# Fitting a minibinder to a Thermosphaera GIY-YIG nuclease family protein

A binder at this site has to cover exposed aromatic and aliphatic side chains while accommodating the charges and amides around them. The target is a GIY-YIG nuclease family protein from Thermosphaera aggregans, and its partner is an 88-residue helical minibinder. All structures and outcomes here come from computation, and none has been measured.

Target sequence: MSIREDALDSPGCYVLALIVSKNLEVKTRSSFFQIPKGVYFYVGSARGAGGVKARVFRHILRQGGRHWHIDYLLGAEEVYVSGFYAIPSQKEWDCEVEVARALSTALKPIPGFGCTDKVKDVSHLFECNHSLEDCLAIVYELLREKVREPSWFQNI

Starting binder: MTPYEEILALVEEAFYTGQALEKLRQAADKLEALYAEEGPRALSDDQMVNILAYVFLAFNRHGIGDPDIRREARRIMDTLFEMVRLKQ

This is the structural model for those sequences.
Amino acid sequence: MSIREDALDSPGCYVLALIVSKNLEVKTRSSFFQIPKGVYFYVGSARGAGGVKARVFRHILRQGGRHWHIDYLLGAEEVYVSGFYAIPSQKEWDCEVEVARALSTALKPIPGFGCTDKVKDVSHLFECNHSLEDCLAIVYELLREKVREPSWFQNI
Amino acid sequence: MTPYEEILALVEEAFYTGQALEKLRQAADKLEALYAEEGPRALSDDQMVNILAYVFLAFNRHGIGDPDIRREARRIMDTLFEMVRLKQ
Repeated sequence: MSIREDALDSPGCYVLALIVSKNLEVKTRSSFFQIPKGVYFYVGSARGAGGVKARVFRHILRQGGRHWHIDYLLGAEEVYVSGFYAIPSQKEWDCEVEVARALSTALKPIPGFGCTDKVKDVSHLFECNHSLEDCLAIVYELLREKVREPSWFQNI
Repeated sequence: MTPYEEILALVEEAFYTGQALEKLRQAADKLEALYAEEGPRALSDDQMVNILAYVFLAFNRHGIGDPDIRREARRIMDTLFEMVRLKQ
């Protein structure tokens, strides 16, 4: 399998694949979310100097404070990161917005999750009601419609 | 070389050279020793990110379907998780 190191160092966005092993209530400073047991995909952006690498691995290591909605979700021991897609920016477009729109065509949004600064978006967290394997295939096909080469990285 | 630089070089070599099992095992041994000796503040947040990124690259290139490579990569990740948890 060919793995592209450059996908991690580039600005772009990412899609975390998550398994929630039991129903959760996620209470942030300003919001409350019901997160049923299941498979989820979270869309985030990485516009800083460290690229996708810096943002994704801070999430995986749980080094973030309680700033983003995703930080609260990842704080729960019942949430496992199964892997992520890295999506380098190839155009002058809002990768995070476009990817969230693509996922919304086939996955069920958790309304308002991750959207504090993006009032036009429905959600950045999406529930998938299938097996992890099937959900990964669905998401890959949706991403392929928007980007040439989304890169999958499986968690250990 | 610092302990961080030695560990980073090993996980980079695990990705580039195809000696993933041996290099990840050596990196895991060194990281566990570093943690045991210096505690959770032995590495900065950025250093932990850099190490884990190469462990993920090595695992995804060489370790899919290989339980021995997965085991050694897991040792590194679990040590980093514990270091982050105990810094708080």

The binder's helix 3 lies across the target's F57, L61 and F153. Helix 1 meets the target's I3 and E5, while helix 4 runs from its terminal I156 to Q63. Each design adds substitutions to the incumbent, the best binder so far, and is compared with it.

## Helix 4 and the target's L61, Q63 and I156

We begin with M77->Y + V84->L. The binder's M77 rests on target I156, and V84 on target L61 and Q63. The predicted effect on affinity is strongly detrimental. Y77 leaves I156 to hydrogen-bond with the target's I60 backbone. L84 keeps its neighbours, but binder D45 loses its backbone hydrogen bond to Q63. The added bulk may disturb how this end of the binder sits.

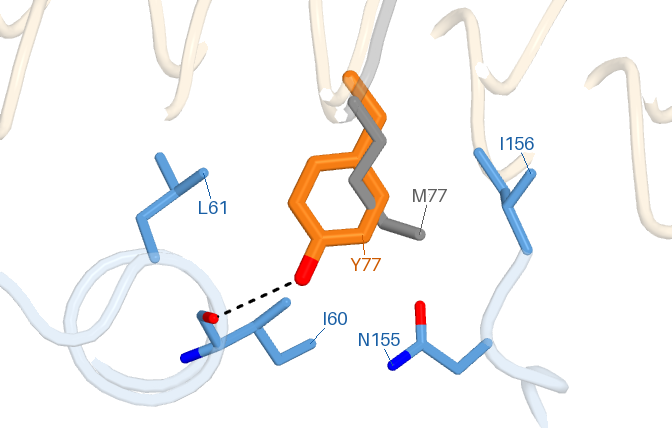
M77->Y near target I60, L61, N155 and I156, with the old side chain gray, the new one orange and the target's residues blue. The close-ups each come from a single predicted structure, whose polar contacts are dashed; the text counts only contacts that most of the models share.

In M48->L + M77->Q, the first methionine only grazes target L61 and Q63, and the second is the one against I156. The binder is expected to show parity with the incumbent. L48 remains peripheral, while Q77 keeps I156 and hydrogen-bonds to target N155. That bond may just repay the cost of taking an amide out of water.

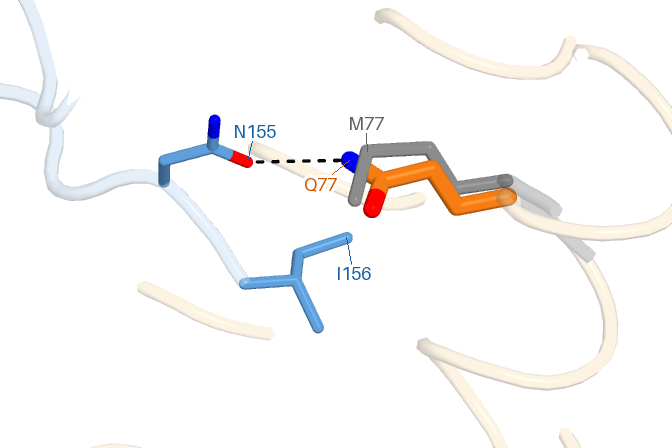
M77->Q beside target N155 and I156.

D46->E + I64->A + V84->L changes an aspartate skimming target R58, a loop isoleucine against target Q154, and the valine by L61 and Q63. This design is predicted to bind far worse. E46 finds no lasting partner, A64 hardly reaches Q154, and binder N60 and R61 leave target I3. The D45 bond to Q63 disappears again, which makes the recurring L84 a suspect without isolating it.

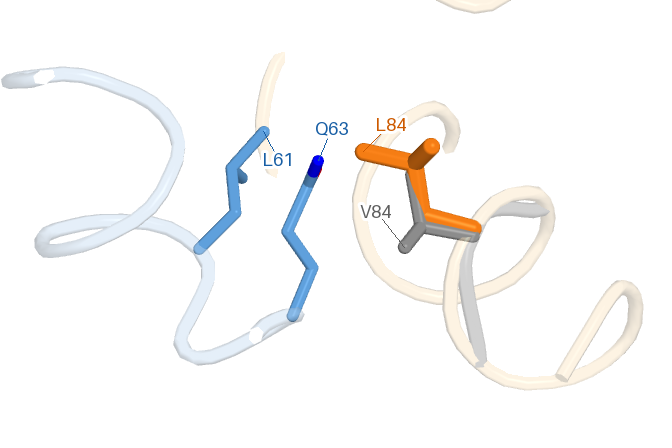
V84->L near target L61 and Q63, with the old binder superimposed on the new pose.

Next is D45->R + R74->V + F81->Y. D45 bonds to target Q63, R74 to the target's I156 backbone, and F81 covers target I60 and L61. Modelled binding is worse than the incumbent's. R45 still bonds to Q63, but V74 can offer no hydrogen bond and scarcely meets I156. Y81 exchanges packing against I60 for a bond to its backbone. Reduced nonpolar contact at both positions could account for the loss.

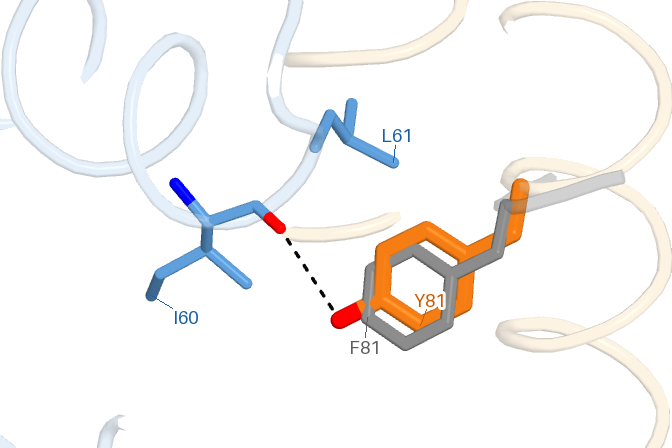
F81->Y beside target I60 and L61.

## Helix 3 against the target's helices

A53->M + L80->I + V84->D alters an alanine tucked against target K53 and F57, a leucine just brushing target L61, and V84 by L61 and Q63. The computed effect is detrimental. M53 extends to target E5, L8 and D9 but gives up F57. I80 stays marginal, and both D84 and D45 lose Q63. The methionine's reach apparently cannot make up for those losses.

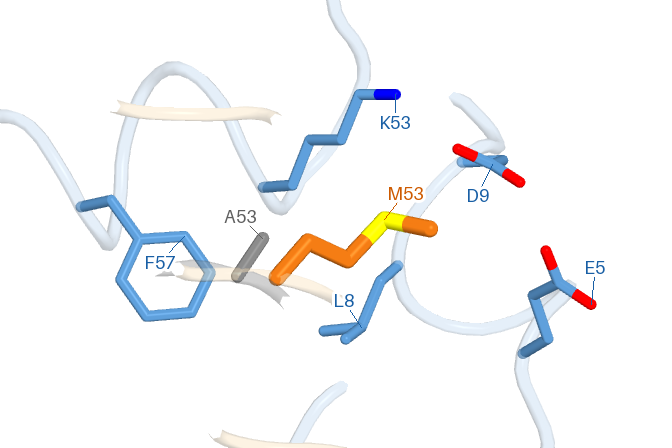
A53->M among target E5, L8, D9, K53 and F57.

F15->Y + A53->M + L57->F revisits that alanine, along with F15, on target I3 and E5, and L57, on target E5, L8 and F153. We should expect a loss in affinity. Y15 hydrogen-bonds to E5 as binder Y54 stops doing so, and M53 retains the alanine's partners. The new ring at 57 touches I3 and L8 but misses F153, perhaps fitting less well than leucine.

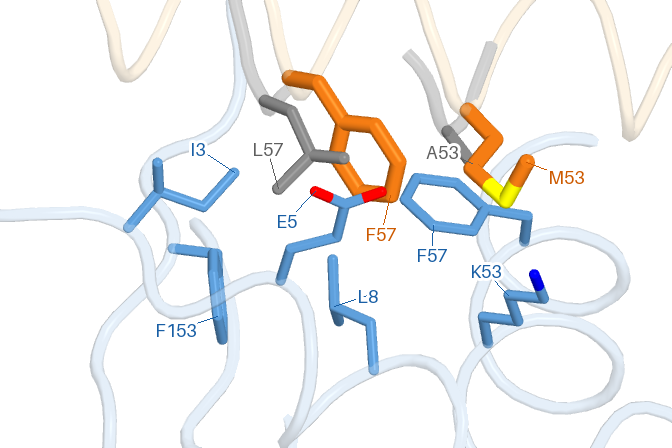
L57->F and A53->M with target I3, E5, L8, K53, F57 and F153.

In V49->I + R74->E, the valine leans on target F57 and the arginine bonds to the I156 backbone. The design is predicted to bind about as well as the incumbent. I49 adds target K53, R58 and Q63, while E74 stays against I156 without the bond. A gain may cancel a loss, or neither change may matter much.

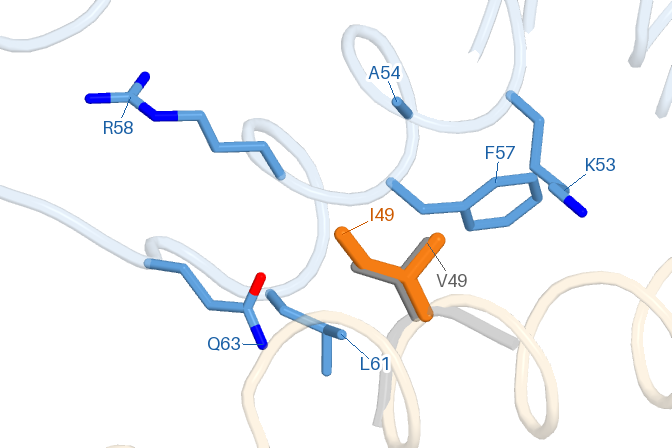
V49->I among target K53, A54, F57, R58, L61 and Q63.

D46->E + L52->R + Q88->R replaces a leucine seated on target F57 and L61, plus D46 and Q88, which graze target R58 and R62 respectively. Computed binding is far worse. Neither E46 nor R88 holds a contact. R52 keeps the leucine's neighbours, but binder V49 leaves F57 and D45 leaves Q63. A charge on this hydrophobic patch is the likeliest cause.

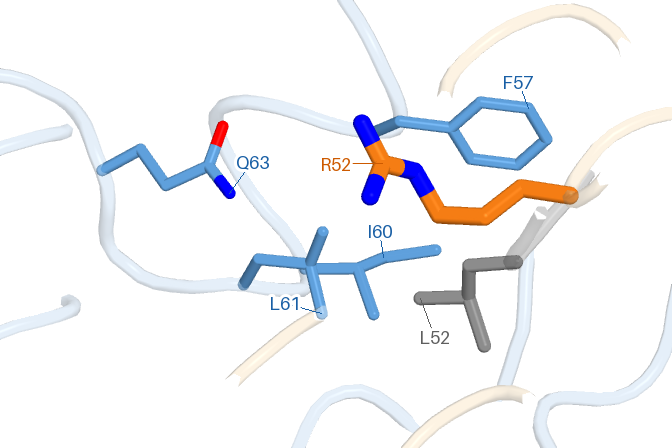
L52->R near target F57, I60, L61 and Q63.

## The flanks of the interface

M77->Q + F81->L changes the methionine on target I156 and the ring over target I60 and L61. The predicted effect is beneficial, and this becomes the incumbent. Q77 again bonds to N155 while touching I156, and L81 keeps only L61. Because Q77 made no evident difference alongside L48, the leucine or the pairing probably matters. A smaller side chain may let helix 4 settle, though the contacts do not show this.

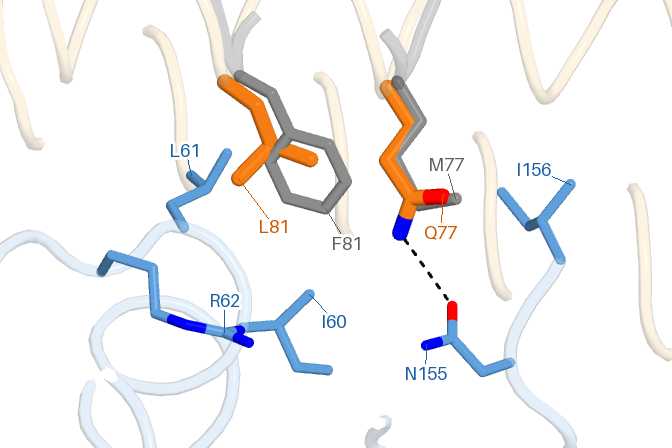
M77->Q and F81->L with target I60, L61, R62, N155 and I156.

On that background comes D45->H + N60->H. D45 holds target Q63, while N60 touches target I3, F153 and Q154 and bonds to the Q154 backbone. The binder is expected to lose affinity. Both histidines reproduce those contacts, so the direct interactions explain little. Binder R61 slips off I3 and Q77 off I156, hinting at a small shift.

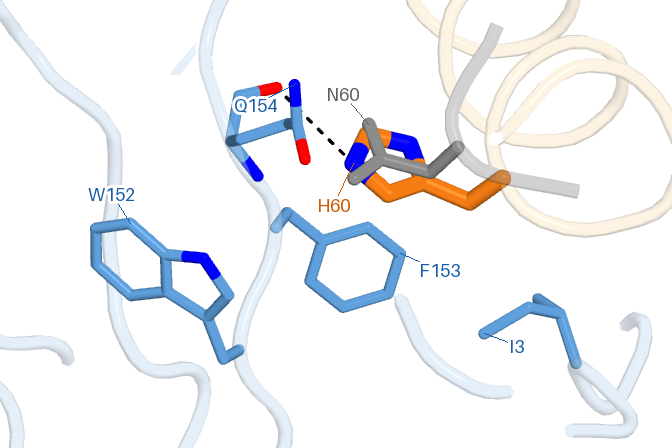
N60->H beside target I3, W152, F153 and Q154.

F15->Y + N50->L + L80->M involves the ring on target I3 and E5, an asparagine that bonds to target K53 in the starting model, and the leucine skirting L61. The model has this design binding worse. Y15 retains only a glancing contact with E5, L50 meets K53 without a hydrogen bond, and M80 settles against L61. Q77 also loses I156. The extra packing at 80 seems insufficient to compensate.

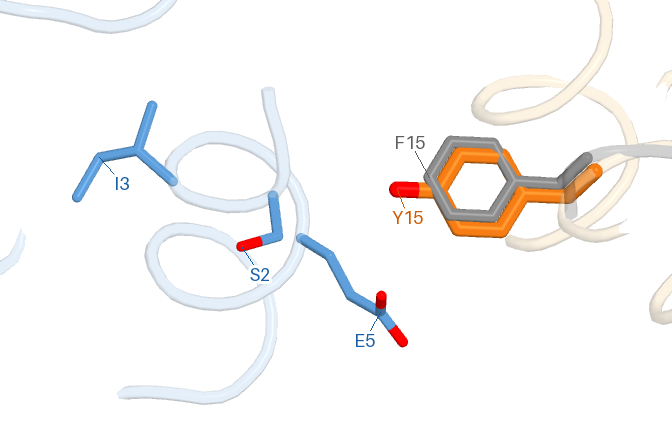
F15->Y near target S2, I3 and E5.

## The patch at target F57 and L61

In Y16->R + L52->V + V84->D, the tyrosine bonds to target E5, L52 sits on F57 and L61, and V84 touches L61 and Q63. Predicted binding falls below the incumbent's. R16 forms a salt bridge with E5, V52 keeps both partners, and D84 keeps only Q63. An exposed salt bridge often earns little, and may not offset a shorter side chain at 52 and the loss of L61 at 84.

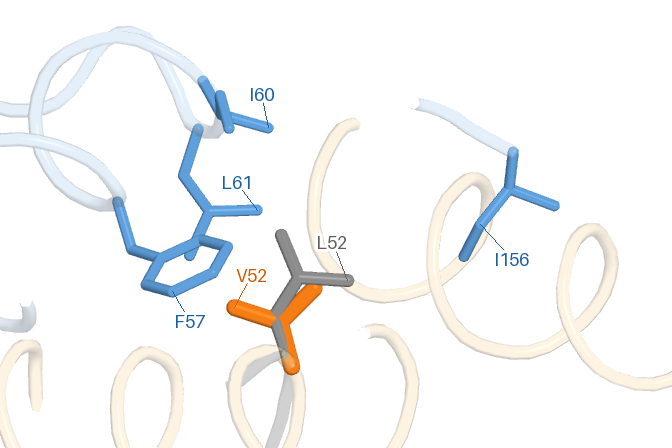
L52->V with target F57, I60, L61 and I156.

V49->A + L52->E changes neighbours on target F57; in this incumbent V49 also touches target K53, and L52 still covers L61. The modelled effect is detrimental. A49 makes only faint contacts, and E52 puts a carboxylate against F57 and L61. Presumably the patch is less well covered, and the charge is costly to desolvate.

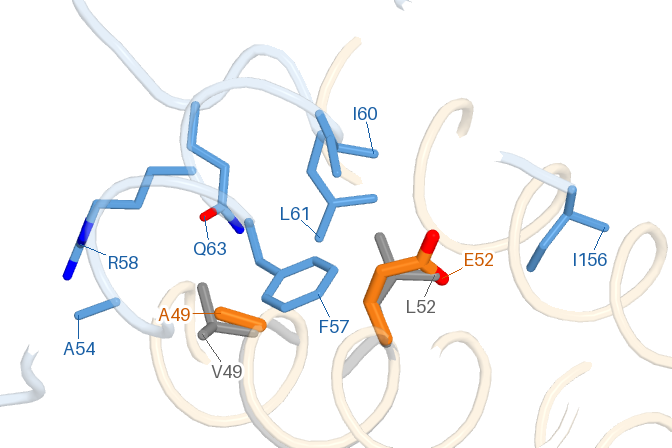
L52->E and V49->A among target A54, F57, R58, I60, L61, Q63 and I156.

V49->L + L52->Q + L80->Y changes the same pair and the leucine at the edge of L61. A large loss in affinity is expected. L49 meets target A54 and F57, and Y80 meets L61, but Q52 largely withdraws from the patch and D45 loses Q63. Larger neighbours seem unable to replace a well-fitted leucine at 52.

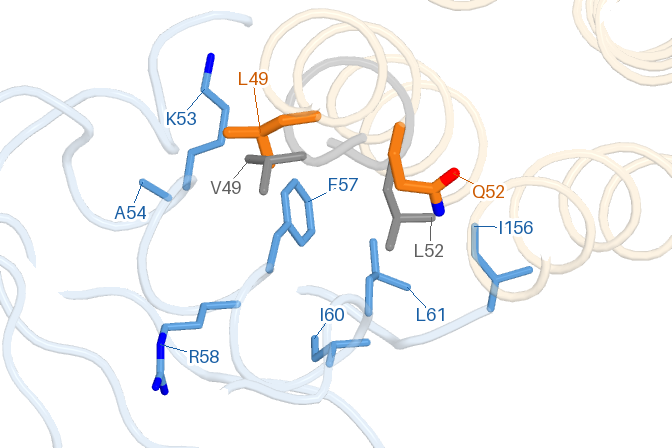
V49->L and L52->Q with target K53, A54, F57, R58, I60, L61 and I156.

## The target's C-terminal strand and its neighbours

N60->G + R61->F removes the asparagine that bonds to the target's Q154 backbone and touches I3 and F153, and the arginine against I3. The design is predicted to bind much like the incumbent. Neither replacement keeps a stable contact, although binder L57 picks up target R4. The contacts do not explain this tolerance, but the original pair appears dispensable.

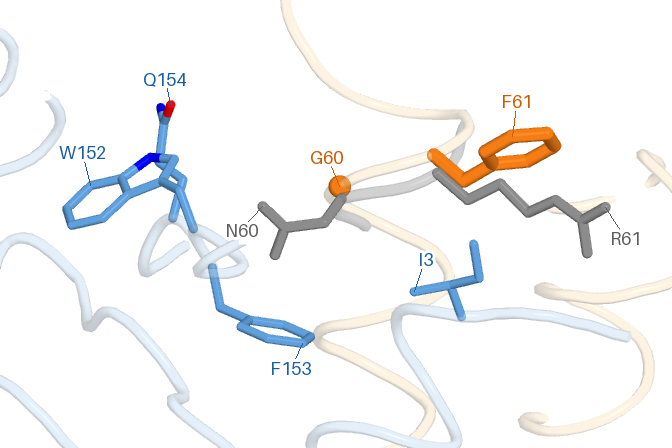
N60->G and R61->F near target I3, W152, F153 and Q154.

F56->L + I64->K + A73->V changes a central ring that touches target F57, I60, F84, N155 and I156, together with I64, on Q154, and A73, on I156. Computed binding is worse than the incumbent's. K64 and V73 keep their partners, but L56 retains only F57 and N155. Binder Y16 and Y54 also lose their bonds to target E5. Leucine probably underfills the space at 56.

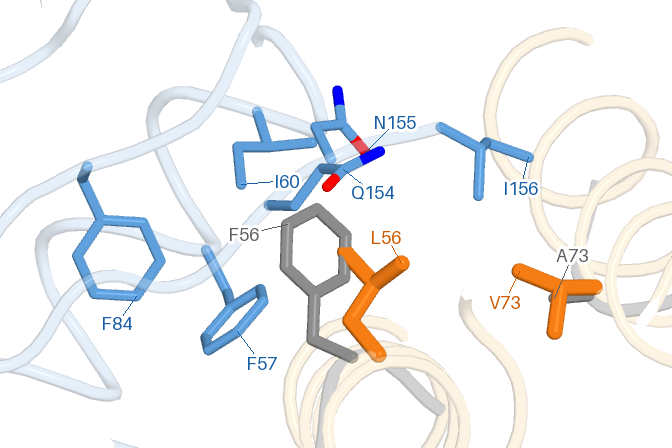
F56->L and A73->V with target F57, I60, F84, Q154, N155 and I156.

F56->W + R61->E + V84->Q changes that same ring, the arginine on target I3, and the valine by L61 and Q63. The predicted effect is beneficial, and this becomes the incumbent. W56 keeps the phenylalanine's partners and adds target G83, F153 and Q154. E61 forms a salt bridge with target R4, and Q84 hydrogen-bonds to Q63. Fuller packing, complementary charge and amide pairing could each contribute, and none is tested alone.

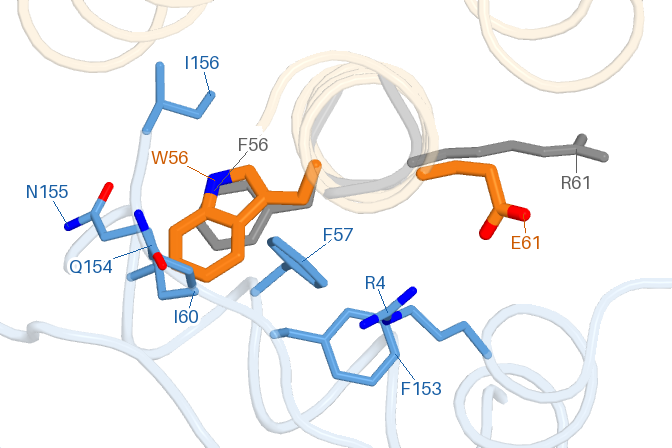
F56->W and R61->E with target R4, F57, I60, F153, Q154, N155 and I156.

## What the target asks of a binder

The best design overall carries F56->W + R61->E + M77->Q + F81->L + V84->Q. Its predicted binding is far better than the starting binder's, and its interface is modelled with confidence.

Final binder: MTPYEEILALVEEAFYTGQALEKLRQAADKLEALYAEEGPRALSDDQMVNILAYVWLAFNEHGIGDPDIRREARRIQDTLLEMQRLKQ

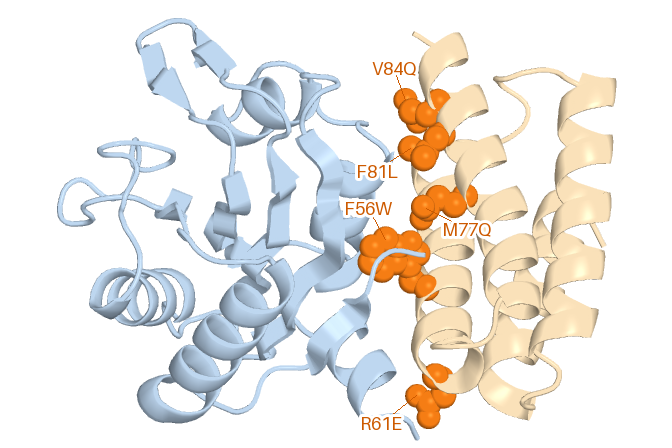
The whole final complex, with the target pale blue, the binder pale orange and the side chains that differ from the start as orange spheres.

The predictions favor a hydrophobic core on helix 3, with a large aromatic at binder position 56 between the target's F57 and its strands, and leucine at 52 over F57 and L61. The binder's V49, A53 and L57 complete that surface, and L81 adds a compact contact with target L61.

Around this core they favor matched polar partners: the binder's E61 for target R4, Y16 and Y54 for E5, Q77 for N155, and Q84 for Q63. The backbone bond from binder D45 to Q63 is missing in every design with a large predicted loss, so it seems worth preserving. The bonds from binder N60 and R74 look more negotiable.

Since the substitutions always come in groups, the cautions are inferences. The predictions argue against shortening 52 or making it polar, shrinking 56, putting methionine at 53 or tyrosine at 15, and placing leucine or aspartate at 84.